# Substitutions in a minibinder against an AbiEi antitoxin domain

The target was the AbiEi antitoxin C-terminal domain-containing protein from Microbacteriaceae.

Target sequence: MARLAPVLHVGDLPLAELHAARLDGELVAVDGGFAPIDVRVGPADRAGAAARGWSPRLIAEQLSAAWIWGAANDPPARHQLCAGSTERARLAVPGAAAVREVVIDADEIAAPGGVRVTTPLRTVADLARFSSAFGVTEARVIRNLLDLDRLSLADCRGALDRRRNLPGKTRAWARICQAVEGGYPELTR

Starting binder: SRYQARFRRLVAEARRQLEEIEASAARGKSYRERREEKREVMRRHFRKLVRLNREYEAEEARR

Predicted starting complex, target first:
Amino acid sequence: MARLAPVLHVGDLPLAELHAARLDGELVAVDGGFAPIDVRVGPADRAGAAARGWSPRLIAEQLSAAWIWGAANDPPARHQLCAGSTERARLAVPGAAAVREVVIDADEIAAPGGVRVTTPLRTVADLARFSSAFGVTEARVIRNLLDLDRLSLADCRGALDRRRNLPGKTRAWARICQAVEGGYPELTR
Amino acid sequence: SRYQARFRRLVAEARRQLEEIEASAARGKSYRERREEKREVMRRHFRKLVRLNREYEAEEARR
């Protein structure tokens, strides 16, 4: 059973009161919701807060997954969602997020709080492949994801080699190696 | 689960109390008085939520 954190939303209590409590330092934002500052917020809680209104077939990926796992400090402005290529999915809230159709296997999907999210390993591979910029911030997110599951460079290589002719594999590998071995202290982000 | 039901009961209790305070404007209670009373309801509500969450976490840890 997933851990219970008391995340409050606008439908629970009036927004004005939630905002006032946050300004008073009693609440912190959790995506579109609010939690008391003395409550530990974990992946299941972040997933639950983010997934309000998502089709259950959708899978959080990339920076959305990274934030759900706690590897990124903030959620992206628009959540990044995908669906398996053999399924169709619709957003429950129009315009809330873009949905990619992807090739993905069951062992690349976790279910924190009953919400489908790419595993830390798949999230590393996706971020290394798809990030437009790759500096100190992106490298730190990758290191945090690897640490969560004690993932090695060999694990990352296996994830990239999982499919023949994966687009962006060579650059993704170089980015992962740099994140693990060198860091990017020269960038201010 | 019984913890989710307790959570919903706490939220409903707080919502009812906030509504009652706001309705007191018709009986002449000032904006400042209502604001202070709402803040106290919210503080008490959060303490109850934190306590409930700690009970839940302690029960899960005993597994």

All structures and binding effects here were computed, and would need confirming by experiment.

## Along the target's N-terminal loop

The first candidate carried p.Asn53Ser in binder helix 2, where asparagine lay against target Pro6 and Val39. Predicted association with the target seemed to hold, and the starting design remained the baseline, the best so far. Serine kept Val39 but no longer reached Pro6, suggesting that asparagine's contact with the proline had contributed little.

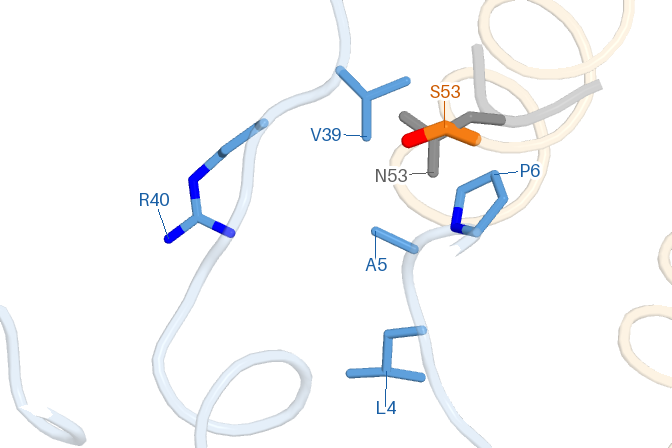
Close-up of p.Asn53Ser near target Pro6 and Val39, with the old side chain gray, the new one orange and target residues blue. Throughout, dashed lines are the polar contacts of just the one model drawn; some don't hold up in repeat predictions, and the text doesn't count them.

Next came p.Val50Ile + p.Asn53Ile, replacing the binder valine beside target Asp38 along with the same asparagine. The pair appeared to leave predicted affinity lower, and was dropped. Ile50 met target Pro36 and Val39, Ile53 retained Pro6 and Val39, and binder Phe7 and Tyr56 gained contacts with target Leu4. These contacts did not explain the decline, and neither substitution could be blamed individually.

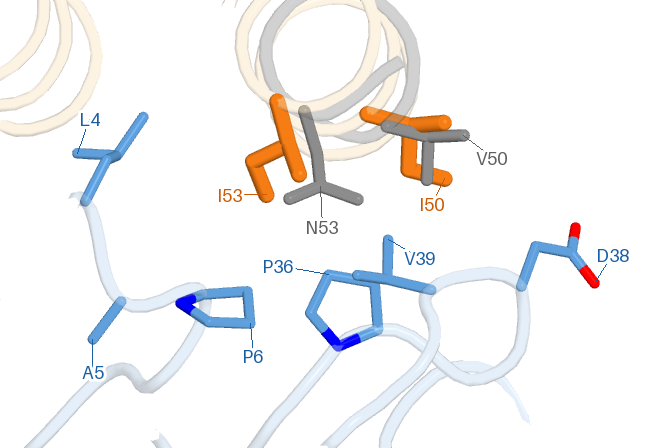
Close-up of p.Val50Ile + p.Asn53Ile with target Pro6, Pro36, Asp38 and Val39.

In binder helix 1, p.Val11Ile enlarged a residue resting on target Asp12 and Leu13. The affinity prediction pointed down, so valine stayed. Isoleucine touched target Leu8 and Asp12 but lost Leu13, while binder Leu49 lost target Pro36. The extra carbon may have pushed a snug interface out of position.

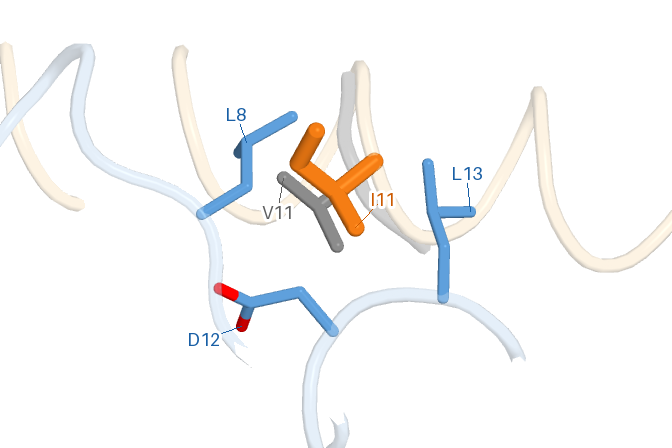
Close-up of p.Val11Ile with target Leu8, Asp12 and Leu13.

The substitution p.Phe7Arg removed a helix 1 ring that lay on target Pro6 and Leu8. Its computed effect on binding was unfavorable, and the baseline stood. Arginine hydrogen-bonded to the backbone of target Ala5 and Val7 and formed a salt bridge with Asp12, but binder Leu49 and Asn53 lost target Pro36 and Val39, respectively. The polar gains apparently did not repay the lost nonpolar packing.

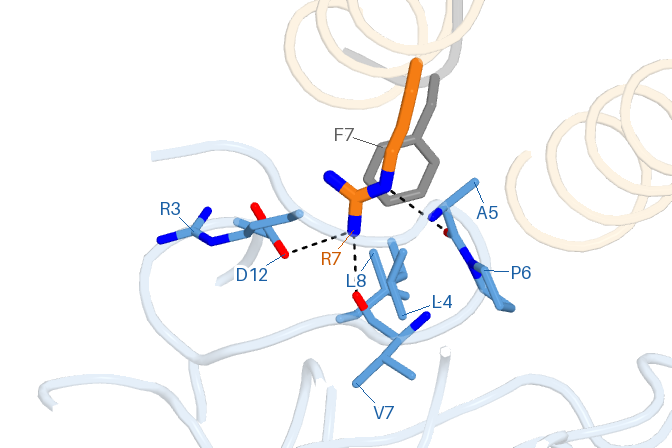
Close-up of p.Phe7Arg with target Ala5, Pro6, Val7, Leu8 and Asp12.

The following candidate, p.Phe7Arg + p.Asn53Leu, replaced both of these binder neighbors of target Pro6 at once. Modelled association seemed to improve, and this became the baseline. Arg7 made the same polar contacts and touched target Leu4, while Leu53 covered Leu4, Pro6 and Val39. Binder Leu52 also reached target Leu4, and binder Leu18 reached target Glu17.

Comparison with the previous candidate showed that leucine made the difference when Arg7 was present, probably by restoring nonpolar cover around the proline. Leucine was never tried alone, so arginine's share remained unknown.

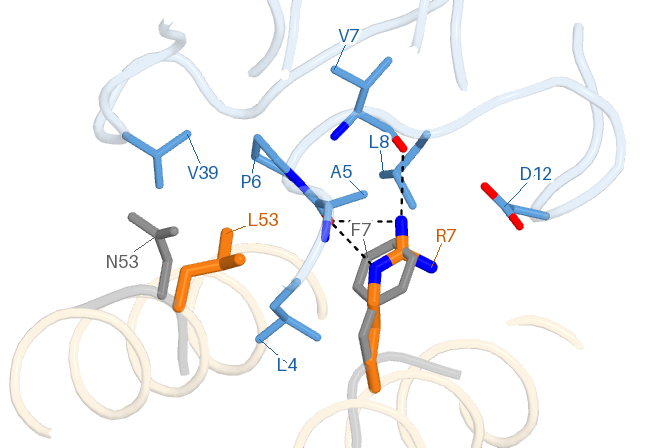
Close-up of p.Phe7Arg + p.Asn53Leu with target Leu4, Ala5, Pro6, Val7, Asp12 and Val39.

Near the start of helix 1, p.Tyr3Phe took the hydroxyl off a binder ring touching target Leu4. This appeared to leave predicted affinity about where it was, and tyrosine was retained. Phenylalanine made the same contact, so the hydroxyl was probably dispensable.

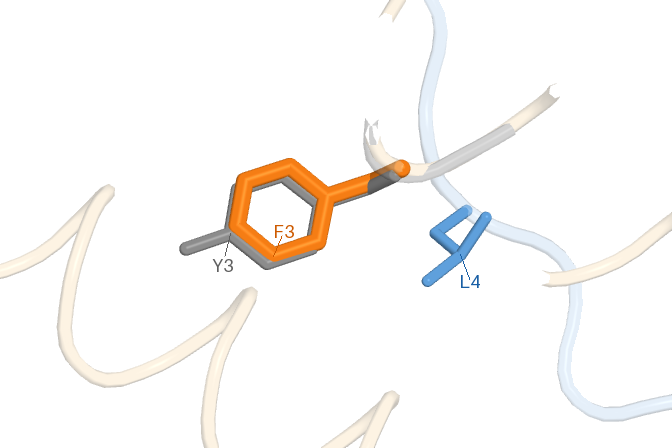
Close-up of p.Tyr3Phe beside target Leu4.

## Around the target's helix

In binder helix 2, p.Phe46Trp enlarged a ring nestled among target Leu8, Ala21, Glu26 and Leu27. The affinity prediction fell sharply, and the candidate was discarded. Tryptophan kept all those neighbors and added target Leu18. Touching more residues need not mean fitting better: the double ring was probably too bulky for this site.

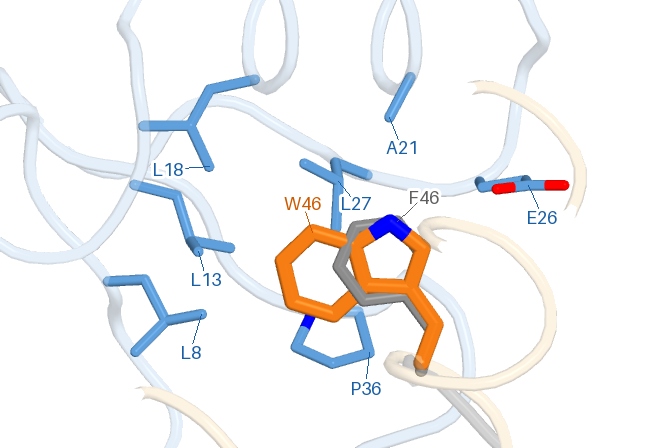
Close-up of p.Phe46Trp with target Leu8, Leu18, Ala21, Glu26 and Leu27.

The pair p.Ala14Tyr + p.Lys38His changed both binder helices. Ala14 had only grazed target Leu13, whereas Lys38 lay against target Glu17 and formed a salt bridge with it. The computed effect on binding was strongly unfavorable, and neither substitution was kept. The complex could not be modelled with confidence, leaving no contacts to read. Added bulk or the loss of lysine's charge could each have contributed.

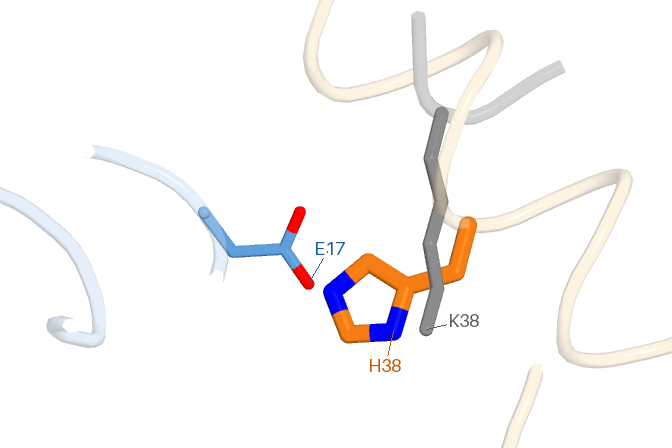
Close-up of p.Lys38His beside target Glu17.

Then p.Ala14Tyr was tried alone, again replacing the small methyl group near target Leu13. Predicted association seemed to deteriorate severely, so alanine stayed. Once more no reliable arrangement emerged. Tyrosine alone was thus enough to cause such a drop, and the histidine's effect remained unresolved. An alanine with little contact may be valuable because it lets two surfaces approach closely.

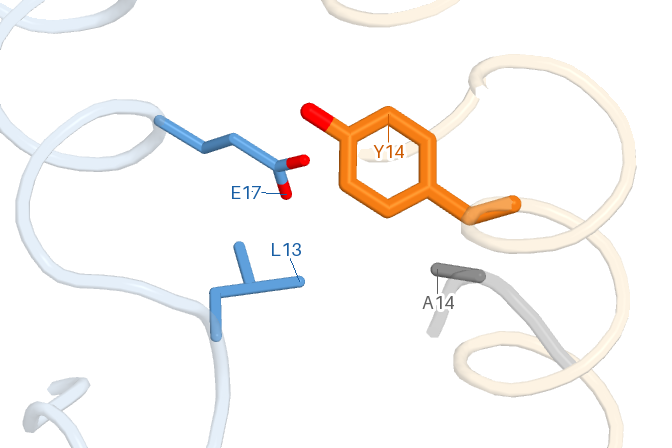
Close-up of p.Ala14Tyr with target Leu13 and Glu17.

Further along binder helix 1, p.Leu18Arg replaced a leucine lying against target Glu17. It appeared to leave predicted affinity far lower, and was not adopted. Despite the nearby acid, arginine found no stable partner on the target. Binder Val11 lost target Leu13, binder Arg15 lost its hydrogen bond to the target Asp12 backbone, and binder Arg35 lost its salt bridge to Glu17. Leucine had probably helped seat this whole stretch.

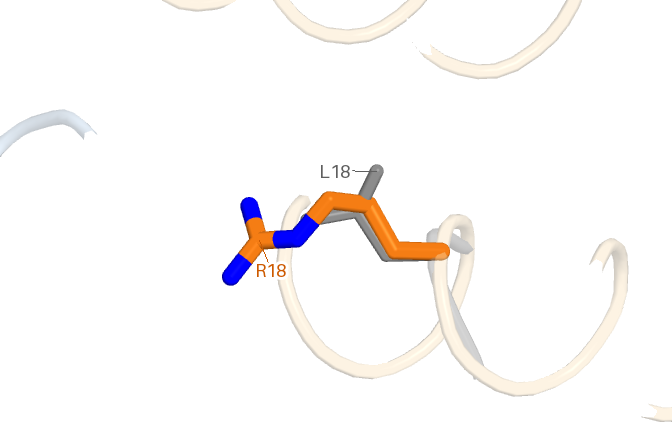
Close-up of p.Leu18Arg, with the previous binder laid onto the new pose and no target residue near enough to draw.

## The face of binder helix 2

In p.Glu40Ala + p.Arg54His, the binder glutamate had no consistent target contact, and the arginine only brushed target Asp38. The affinity prediction was essentially flat, and the baseline was unchanged. Ala40 also stayed clear of the target, while His54 hydrogen-bonded to the Asp38 backbone. Both positions seemed peripheral, although they were only tested together.

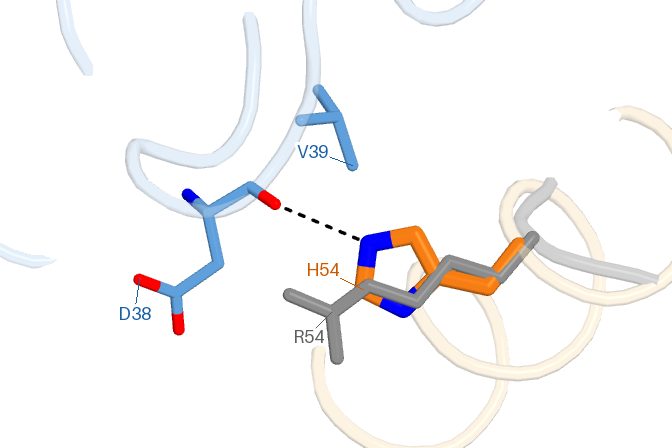
Close-up of p.Arg54His with target Asp38 and Val39.

With p.Phe46Ile, a smaller, branched side chain replaced the binder ring among target Leu8, Ala21, Glu26 and Leu27. The computed effect on binding was favorable, and the candidate became the baseline. Isoleucine gave up target Leu8 and Ala21, kept Glu26 and Leu27, and reached Pro36. Together with the tryptophan result, this suggested a site with limited room, where a compact hydrophobic residue let the helix settle better.

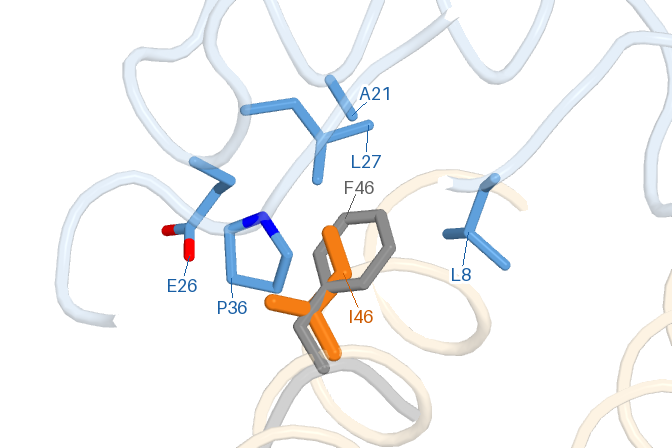
Close-up of p.Phe46Ile with target Leu8, Ala21, Glu26, Leu27 and Pro36.

The substitution p.Leu53Arg put a charge where the binder leucine covered target Leu4, Pro6 and Val39. Modelled association seemed to deteriorate, so leucine remained. Arginine still touched Pro6 and Val39, hydrogen-bonded to the backbone of target Leu4 and Arg40, and formed a salt bridge with target Asp45. However, the nonpolar contact with Leu4 disappeared, and binder Leu18 lost target Pro14. The new bonds may not have covered the cost of stripping water from a charged group at this nonpolar patch.

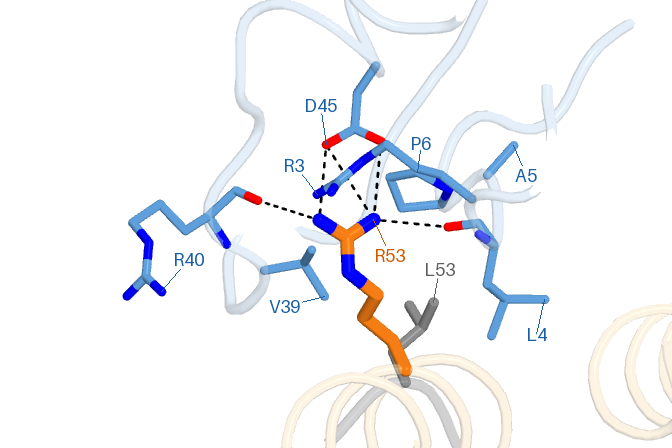
Close-up of p.Leu53Arg with target Leu4, Pro6, Val39, Arg40 and Asp45.

## Across the target's loops

Back in binder helix 1, p.Val11Thr introduced a hydroxyl into the side chain resting on target Asp12 and Leu13. Predicted affinity appeared to stay about where it was, and valine was kept. Threonine, which has nearly valine's shape, preserved both contacts. Given the decline with isoleucine, size seemed to matter more than polarity here.

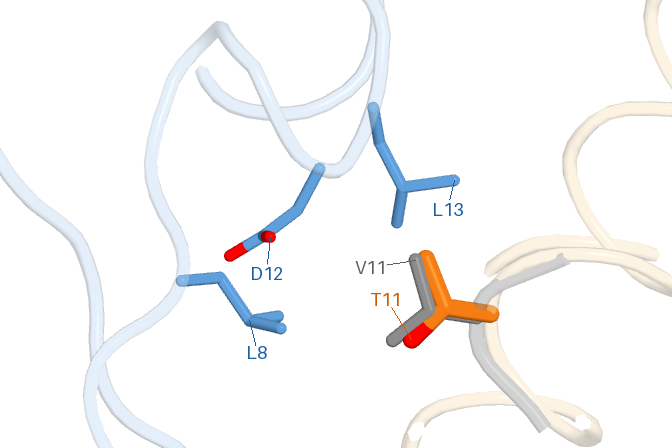
Close-up of p.Val11Thr with target Leu8, Asp12 and Leu13.

The substitution p.Gln4Phe replaced a helix 1 glutamine that hydrogen-bonded to the backbone of target Arg3 and touched Leu4. The affinity prediction barely moved, and the baseline stood. Phenylalanine lay along target Ala2, Arg3 and Leu4, apparently trading a hydrogen bond for packing of similar worth.

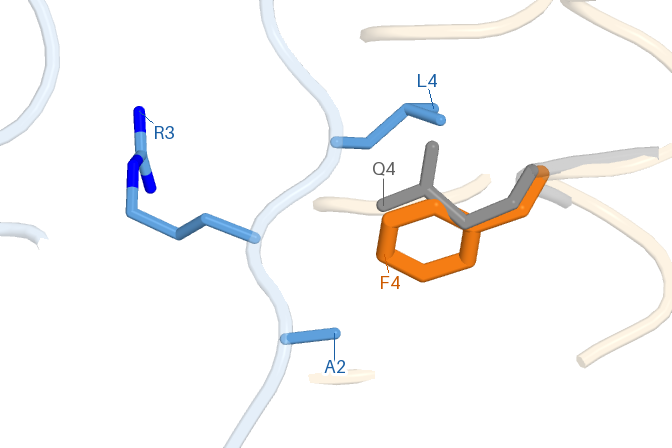
Close-up of p.Gln4Phe with target Ala2, Arg3 and Leu4.

The pair p.Ala14Lys + p.Arg39Asn changed the binder alanine near target Leu13 and the helix 2 arginine that formed a salt bridge with target Asp24. Its computed effect on binding was strongly unfavorable, and it was set aside. The model could not place the binder reliably. Crowding at position 14 would fit the tyrosine result, but removing the salt bridge might also have mattered, and the two effects could not be separated.

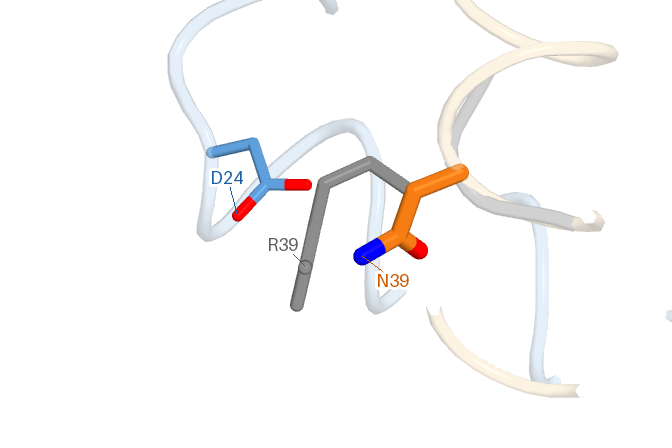
Close-up of p.Arg39Asn near target Asp24, with the candidate laid onto the earlier design's pose.

In binder helix 2, p.Leu49Phe put a ring in place of the leucine touching target Leu8 and Pro36. Predicted association seemed to hold, so leucine stayed. Phenylalanine kept both contacts and added target Pro6, while binder Arg7 picked up a salt bridge with target Asp12. The site evidently had room for a ring, though the added contacts brought no clear benefit.

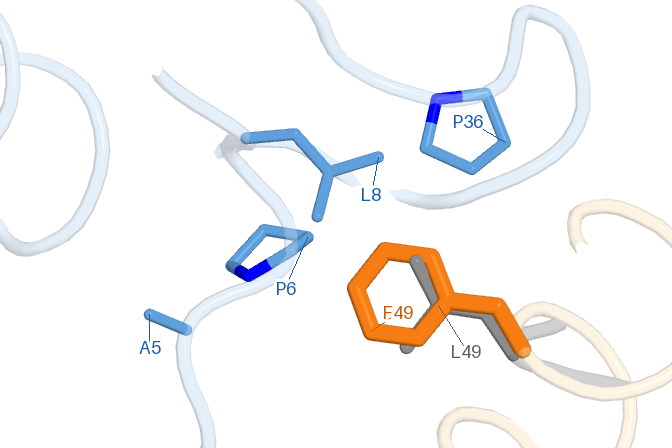
Close-up of p.Leu49Phe with target Pro6, Leu8 and Pro36.

## The interface as a whole

The best design carried p.Phe7Arg + p.Phe46Ile + p.Asn53Leu. It was predicted to bind far better than the starting design, and its interface was modelled with confidence.

Final binder: SRYQARRRRLVAEARRQLEEIEASAARGKSYRERREEKREVMRRHIRKLVRLLREYEAEEARR

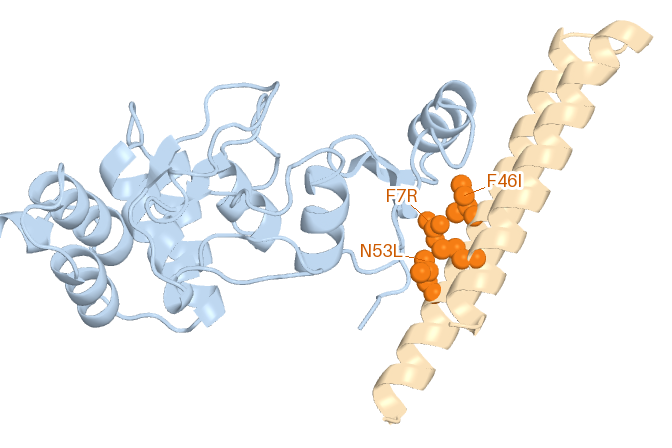
The final complex, with the target pale blue, the binder pale orange and side chains that differ from the start as orange spheres.

The predictions favored a well-fitted hydrophobic strip along binder helix 2. This meant compact isoleucine at 46 against target Glu26, Leu27 and Pro36, leucine or phenylalanine at 49 against Leu8 and Pro36, and leucine at 53 over Leu4, Pro6 and Val39. On helix 1, they favored a valine-sized residue at 11, alanine at 14 and leucine at 18, facing the target stretch from Asp12 to Glu17. Binder Arg7, hydrogen-bonding to the backbone of target Ala5 and Val7, was part of an improvement only alongside Leu53.

In the final model, binder Met42 lay against target Leu13, Glu17 and Leu18, binder Arg35 and Lys38 paired with target Glu17, and binder Arg39 paired with target Asp24, although none was tested alone. Binder positions 3 and 4 accepted phenylalanine, and 40 and 54 tolerated a joint substitution.

The predictions argued against extra bulk at binder positions 11, 14 and 46, and against arginine in place of leucine at 18 or 53. Overall, they favored side chains sized to their sites over those that simply added contacts.